# Fitting a minibinder to an ArsR-family regulator

A phenylalanine sits beside two glutamates on one helix of the target, an oily ring with charged neighbors. It belongs to an ArsR-family regulatory protein from Methanolobus halotolerans, shown here as what may be a single domain. The binder was a 76-residue miniprotein that met the target mainly through its first and third helices.

Target sequence: MLQLKPGGETLKNKSLMEVLFESEVRTESLILLKEKSKDMRTLSTQLGVQEQTLSPHLKLLQDYHLIGNHSDTYELTTIGMLLVEKFASLIDILDKAESRETMQVIQVTAKCLLQE

Starting binder: SSKLFSRLLEVQEKFVANKSDDEVFESLAEEFDKQAARYEKYAKSPKERKYIERTIALFDLFYLIYVAERLIKEQQ

All structures here were modelled, and every verdict on binding came from a computed assessment of the interface, not from an experiment. A script chose the mutations, and each variant was compared with the template, meaning the best design up to that point. Mutations always refer to the binder.

## 1. R54S+L58V

On the binder's third helix, R54 formed a salt bridge with target E101 and lay against I93 and V105, while L58 touched target L90 and T109. Shortening both was predicted to be neutral, so the starting design remained the template.

The serine only grazed target I93, and the valine made no lasting contact. Apparently the lost interactions, salt bridge included, were dispensable in this design.

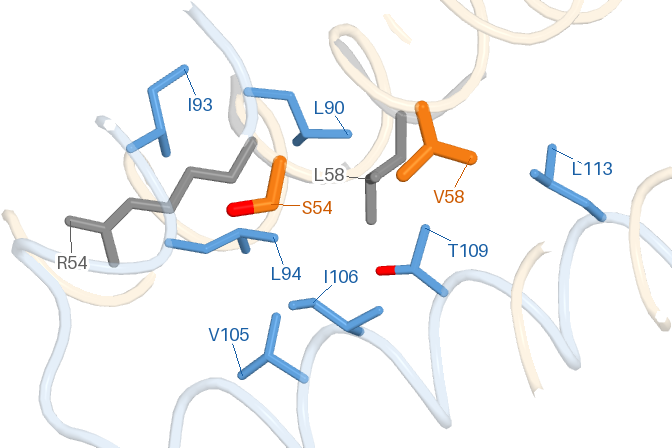
R54S+L58V near target L90, I93, V105 and T109, with old side chains in gray, new ones in orange and target residues in blue. Throughout, dashed lines are the polar contacts of just the one model drawn; the text counts only contacts that most of the models share.

## 2. F5G+L9M

Both positions lie on the first helix. F5 rested on target I91 and F21, the phenylalanine beside the glutamates, and L9 on target M17 and E18. The pair was predicted to be beneficial and became the template.

M9 kept the leucine's partners and reached target F21 and E22 as well. G5 hardly met F21, while binder L4 picked up target I91. Removing the ring may have let the flexible methionine settle along this helix, though neither mutation was tested alone.

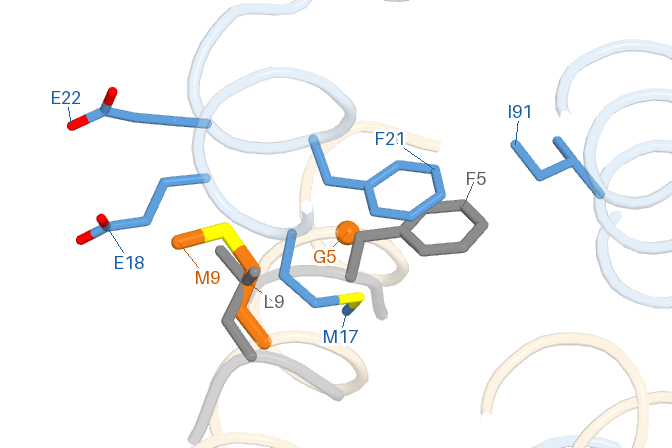
F5G+L9M beside target M17, E18, F21, E22 and I91.

## 3. S2F+F15L

Near opposite ends of the first helix, S2 hydrogen-bonded to target E24 and F15 leaned on target L113. The prediction was strongly deleterious, and the variant was dropped.

The binder no longer had a reliably modelled position on the target, so no new contacts could be read. Losing the serine's bonds, shrinking the phenylalanine or the combination could have been responsible.

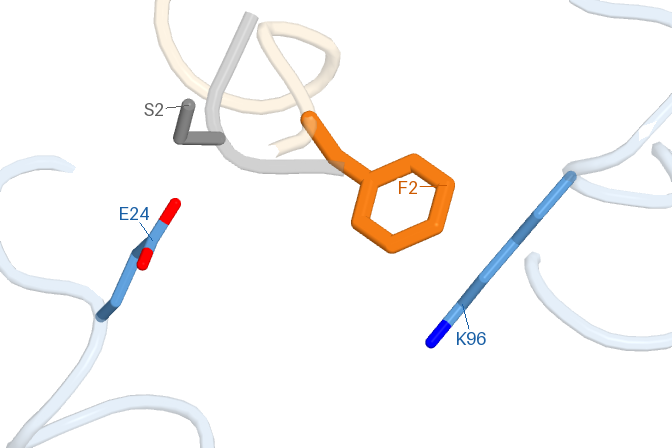
S2F with target E24 and K96.

## 4. Q12Y+A68V

Q12, on the first helix, touched target M17, and A68, on the third, touched target L83. Enlarging both was predicted to be beneficial, and both were carried forward.

Y12 stayed on target M17, V68 met target L16 and I79 in place of L83, and binder L8 gained target F21. A ring can cover a methionine broadly, and valine offers nearby aliphatic residues more surface than alanine does, so either could have helped.

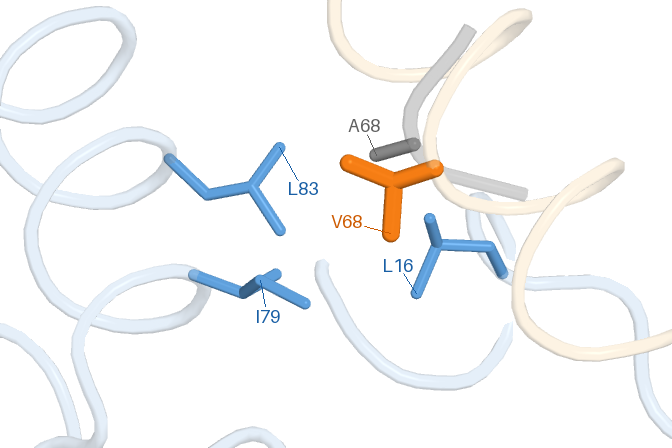
A68V among target L16, I79 and L83.

## 5. A36V+I72L

A36, on the second helix, had no regular partner on the target. I72, late in the third, lay against target Y64 and H65. This variant came out neutral in the prediction and was not kept.

V36 remained off the interface and L72 kept the same partners, suggesting that this edge accepted either branching pattern.

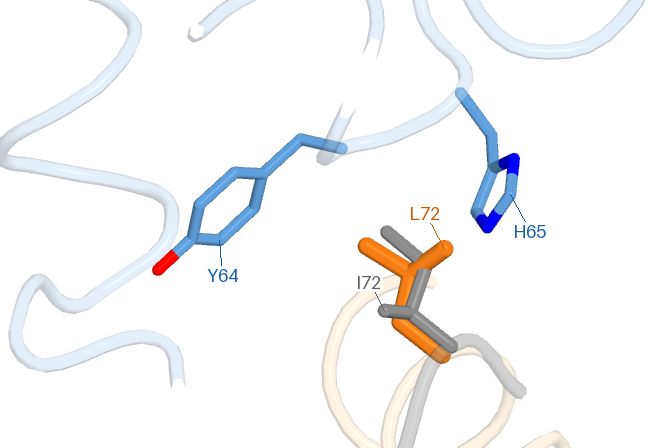
I72L next to target Y64 and H65.

## 6. S1V+Y12Q

S1, at the binder's N terminus, brushed target E24 and D95. Y12 lay on target M17, and its mutation restored the original glutamine. Together they were predicted to be strongly deleterious, and the template stood.

V1 found target I91, and Q12 still touched M17. The contacts did not explain so large a drop. Tyrosine may cover the methionine better, but the simultaneous change at position 1 left that uncertain.

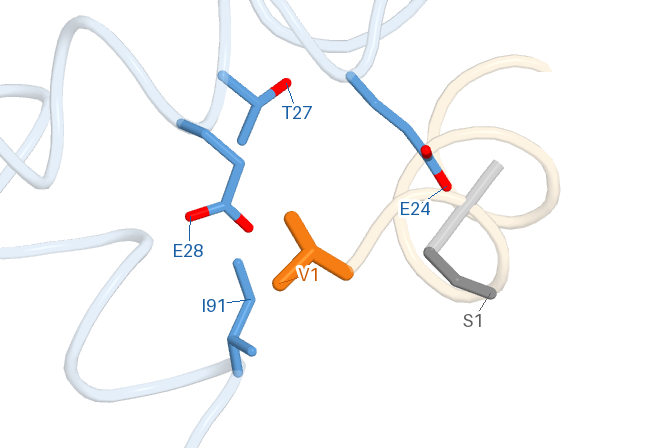
S1V near target E24, T27, E28 and I91.

## 7. Y51L+I65L

On the third helix, Y51 touched target V105, and I65 sat against target L16, M17 and L20. The double leucine variant was predicted to be deleterious and was set aside.

L51 added target Q104 and V108, but L65 lost L20, and binder L8 and M9 both came off target F21. Leucine branches farther from the backbone than isoleucine and may have fitted this hydrophobic patch less well.

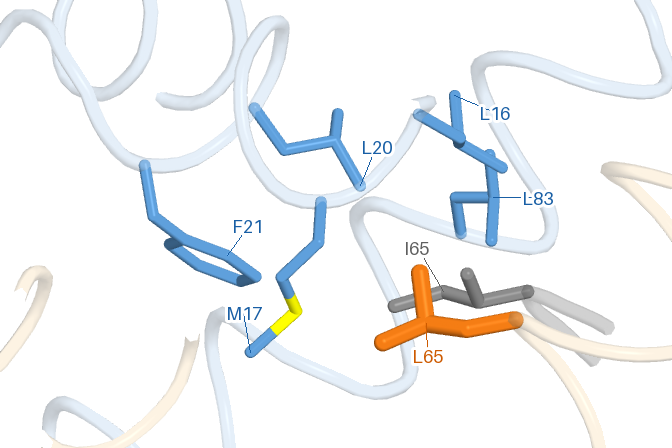
I65L facing target L16, M17, L20, F21 and L83.

## 8. S1H+Q76S

These mutations changed the binder's two ends, where S1 skimmed target E24 and D95 and Q76 skimmed target K12. Their predicted effect was neutral, leaving the template unchanged.

Neither new residue held on to the target, as might be expected of loose termini with little part in the interface.

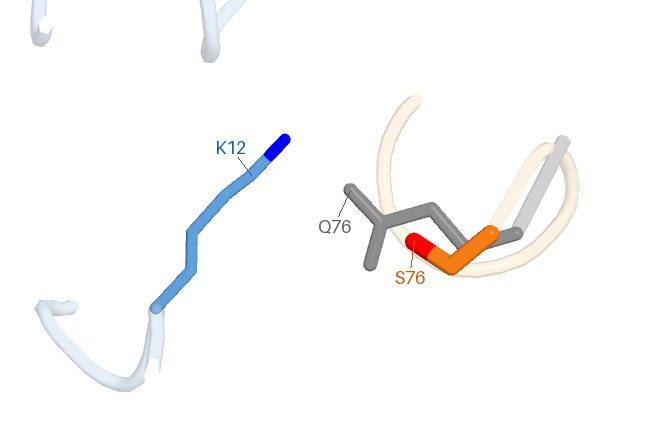
Q76S near target K12.

## 9. G5V+M9H

G5 made only glancing contact with target F21, while M9 stretched across target M17, E18, F21 and E22. Replacing both was predicted to be deleterious, so glycine and methionine stayed.

V5 now touched target F21, but H9 reached only M17 and E18. Binder L8 lost target F21 too, and binder L4 lost target I91. The valine may have crowded its neighbors, or the stiffer, more polar histidine may have been a poor stand-in for methionine.

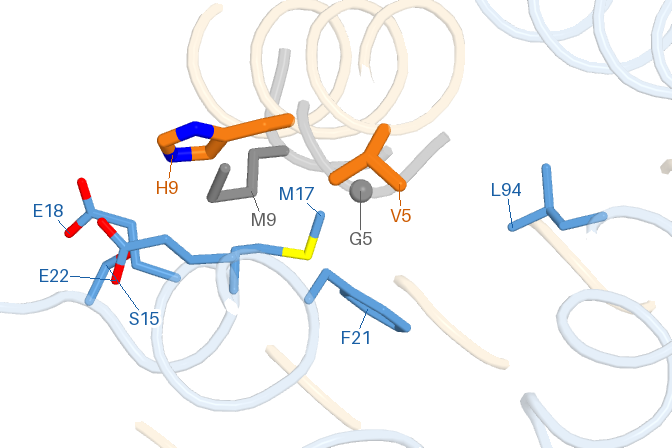
G5V+M9H around target M17, E18, F21 and E22.

## 10. L61F+E69S

L61, midway along the third helix, lay on target F87. E69 touched target S15 and L16 and hydrogen-bonded to the L16 backbone. The modelled effect was strongly deleterious, and the variant was discarded.

F61 added target F21 and K86, but S69 scarcely reached L16, the binder shifted, and its I65 left target L20. Serine was probably too short to keep the backbone bond, and the ring may have pushed the helix out of place.

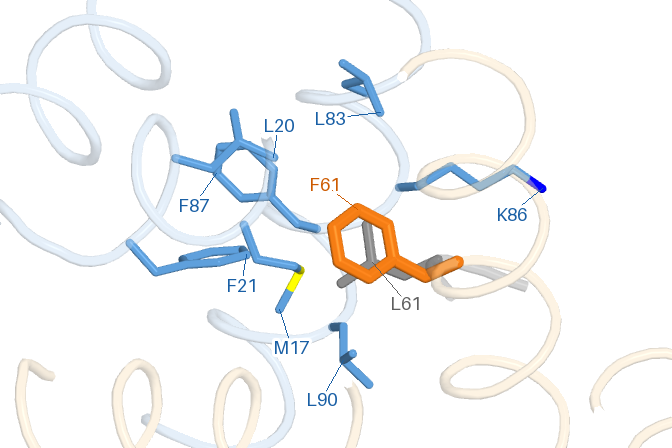
L61F surrounded by target M17, L20, F21, K86, F87 and L90.

## 11. R7I+L64F

R7, on the first helix, lay along target M103 and I106. L64, on the third, touched target L82, L83 and K86. A neutral result was predicted, and neither mutation was adopted.

I7 retained only target I106, whereas F64 kept all the leucine's partners. Position 64 seemed to have room for a larger hydrophobic group, with no evident gain.

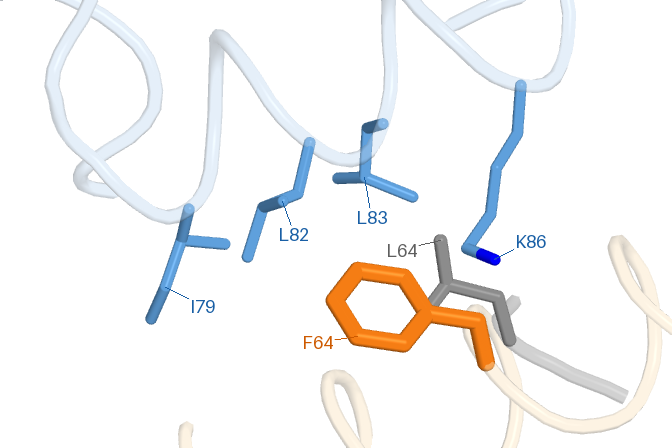
L64F against target I79, L82, L83 and K86.

## 12. L58R+L64K

This variant put positive charges on the third helix, where L58 touched target T109 and L64 met target L82, L83 and K86. It was predicted to be deleterious and went no further.

R58 reached target L90. K64 lost L83 and brought its charge close to that of target K86. The binder also shifted, taking its K14 and F15 off target L114 and L113. Repulsion between the lysines was one plausible cause, and an arginine against a leucine was another.

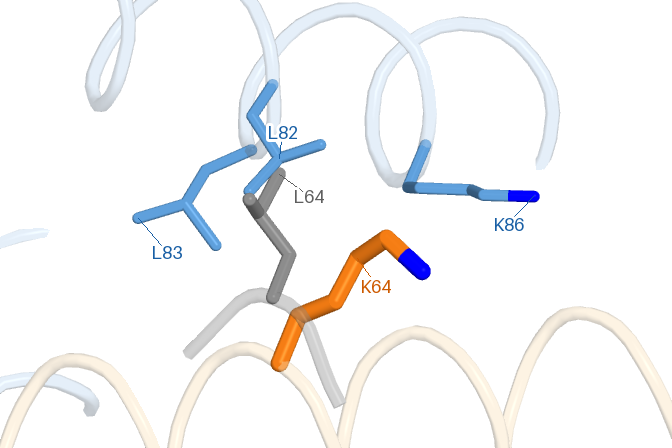
L64K beside target L82, L83 and K86.

## 13. S2F+T55R

S2 touched target E24 and made a backbone hydrogen bond with it, while T55, on the third helix, barely reached target V105 and T109. The combination was predicted to be beneficial and became the new template.

F2 lay over target S23 and E24, and R55 rested on V105, presumably through the carbon portion of its long side chain. Binder L4 gained target M103, and binder L8 gained target I106. Since S2F was tolerated here, F15L became the likelier culprit in variant 3, although the templates differed.

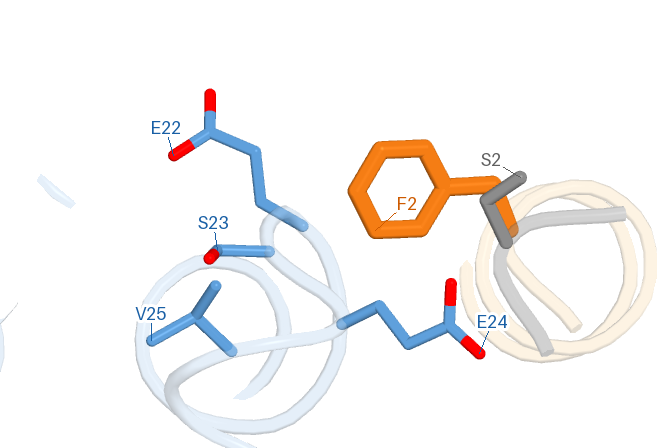
S2F alongside target E22, S23, E24 and V25.

## 14. S27I+I65V

S27, on the second helix, had no persistent target contact, and I65 still sat on target L16, M17 and L20. The prediction for this pair was deleterious, and it was not retained.

I27 just brushed target L113. V65 lost target L20, as leucine had in variant 7. Both variants carried a second mutation, but the repeat suggested that isoleucine's length and branching together suited this spot.

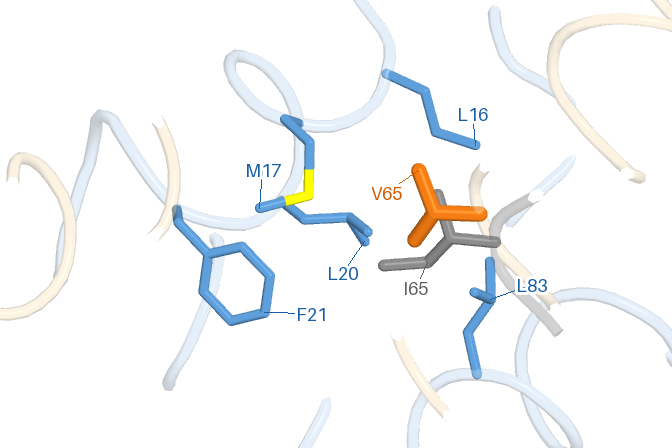
I65V facing target L16, M17, L20, F21 and L83.

## 15. E30K+L61F

E30, on the second helix, did not engage the target, while L61 now touched target F21, K86 and F87. These mutations were predicted to be deleterious, and the template held.

K30 stayed clear of the target. F61 added target M17 and L90, yet binder L8 lost target F21 and binder V11 lost target I106. Both variants containing L61F had fared poorly, hinting that the ring made its contacts at the expense of the surrounding fit.

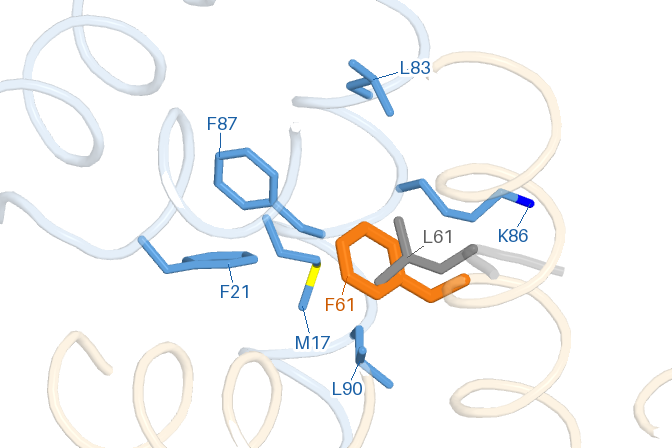
L61F among target M17, F21, L83, K86, F87 and L90.

## 16. M9F+K14F

On the first helix, M9 spanned target M17, E18, F21 and E22, and K14 lay against target L114. Two phenylalanines here were predicted to be strongly deleterious and were rejected.

F14 touched both target L113 and L114, but F9 lost F21 and E22, just as histidine had. A rigid ring may be unable to follow the methionine's path, though K14F could have shared the blame.

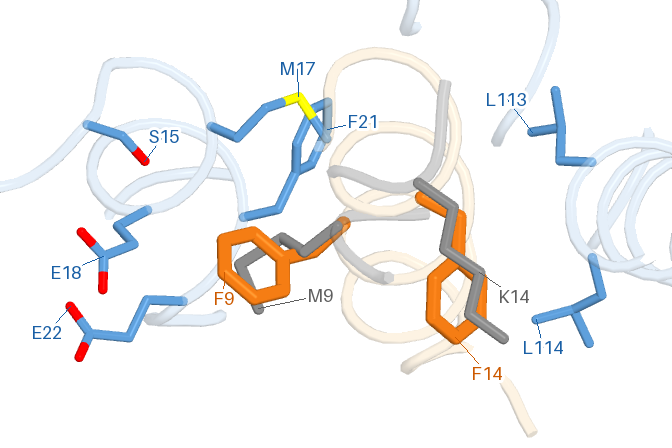
M9F+K14F with target M17, E18, F21, E22, L113 and L114.

## 17. S6K+I72L

S6, on the first helix, had no stable target contact, and I72 now only grazed target Y64 and H65. The change was predicted to be neutral, so the template was kept.

K6 brushed target F21 and L72 settled on H65. As in variant 5, either aliphatic residue seemed acceptable at position 72.

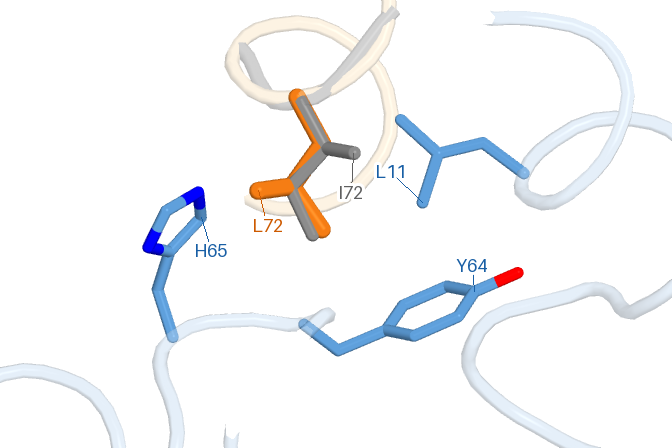
I72L near target L11, Y64 and H65.

## What this target wants

The best design overall was variant 13, which carried S2F+F5G+L9M+Q12Y+T55R+A68V. It had a confidently modelled interface and was predicted to bind far better than the starting design.

Final binder: SFKLGSRLMEVYEKFVANKSDDEVFESLAEEFDKQAARYEKYAKSPKERKYIERRIALFDLFYLIYVVERLIKEQQ

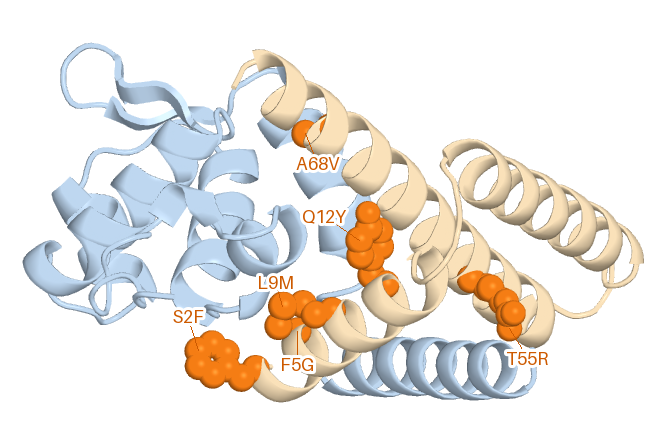
The final complex, with the target in pale blue, the binder in pale orange and side chains that differ from the start as orange spheres.

The predictions favored close hydrophobic packing around target L16, M17, L20 and F21. On the binder's first helix, that meant a flexible methionine at 9 paired with glycine at 5, and tyrosine at 12 over target M17. Phenylalanine at 2 lay on target S23 and E24, while L8, V11 and F15 covered target I106, A110 and L113.

On the third helix, they favored leucine at 61 against target F21 and F87, isoleucine at 65 reaching target L20, and valine at 68 against target L16 and I79. Glutamate at 69 bonded to the target's L16 backbone, and arginine at 55 reached target V105. Position 64 took leucine or phenylalanine, and position 72 either isoleucine or leucine.

The predictions argued against rings at binder positions 9 and 61, leucine or valine at 65, a shortened side chain at 15 or 69, and positive charge at 64 beside target K86. Mutations always came in pairs, so each preference remains an inference, best supported at 9, 61 and 65, where the pattern recurred.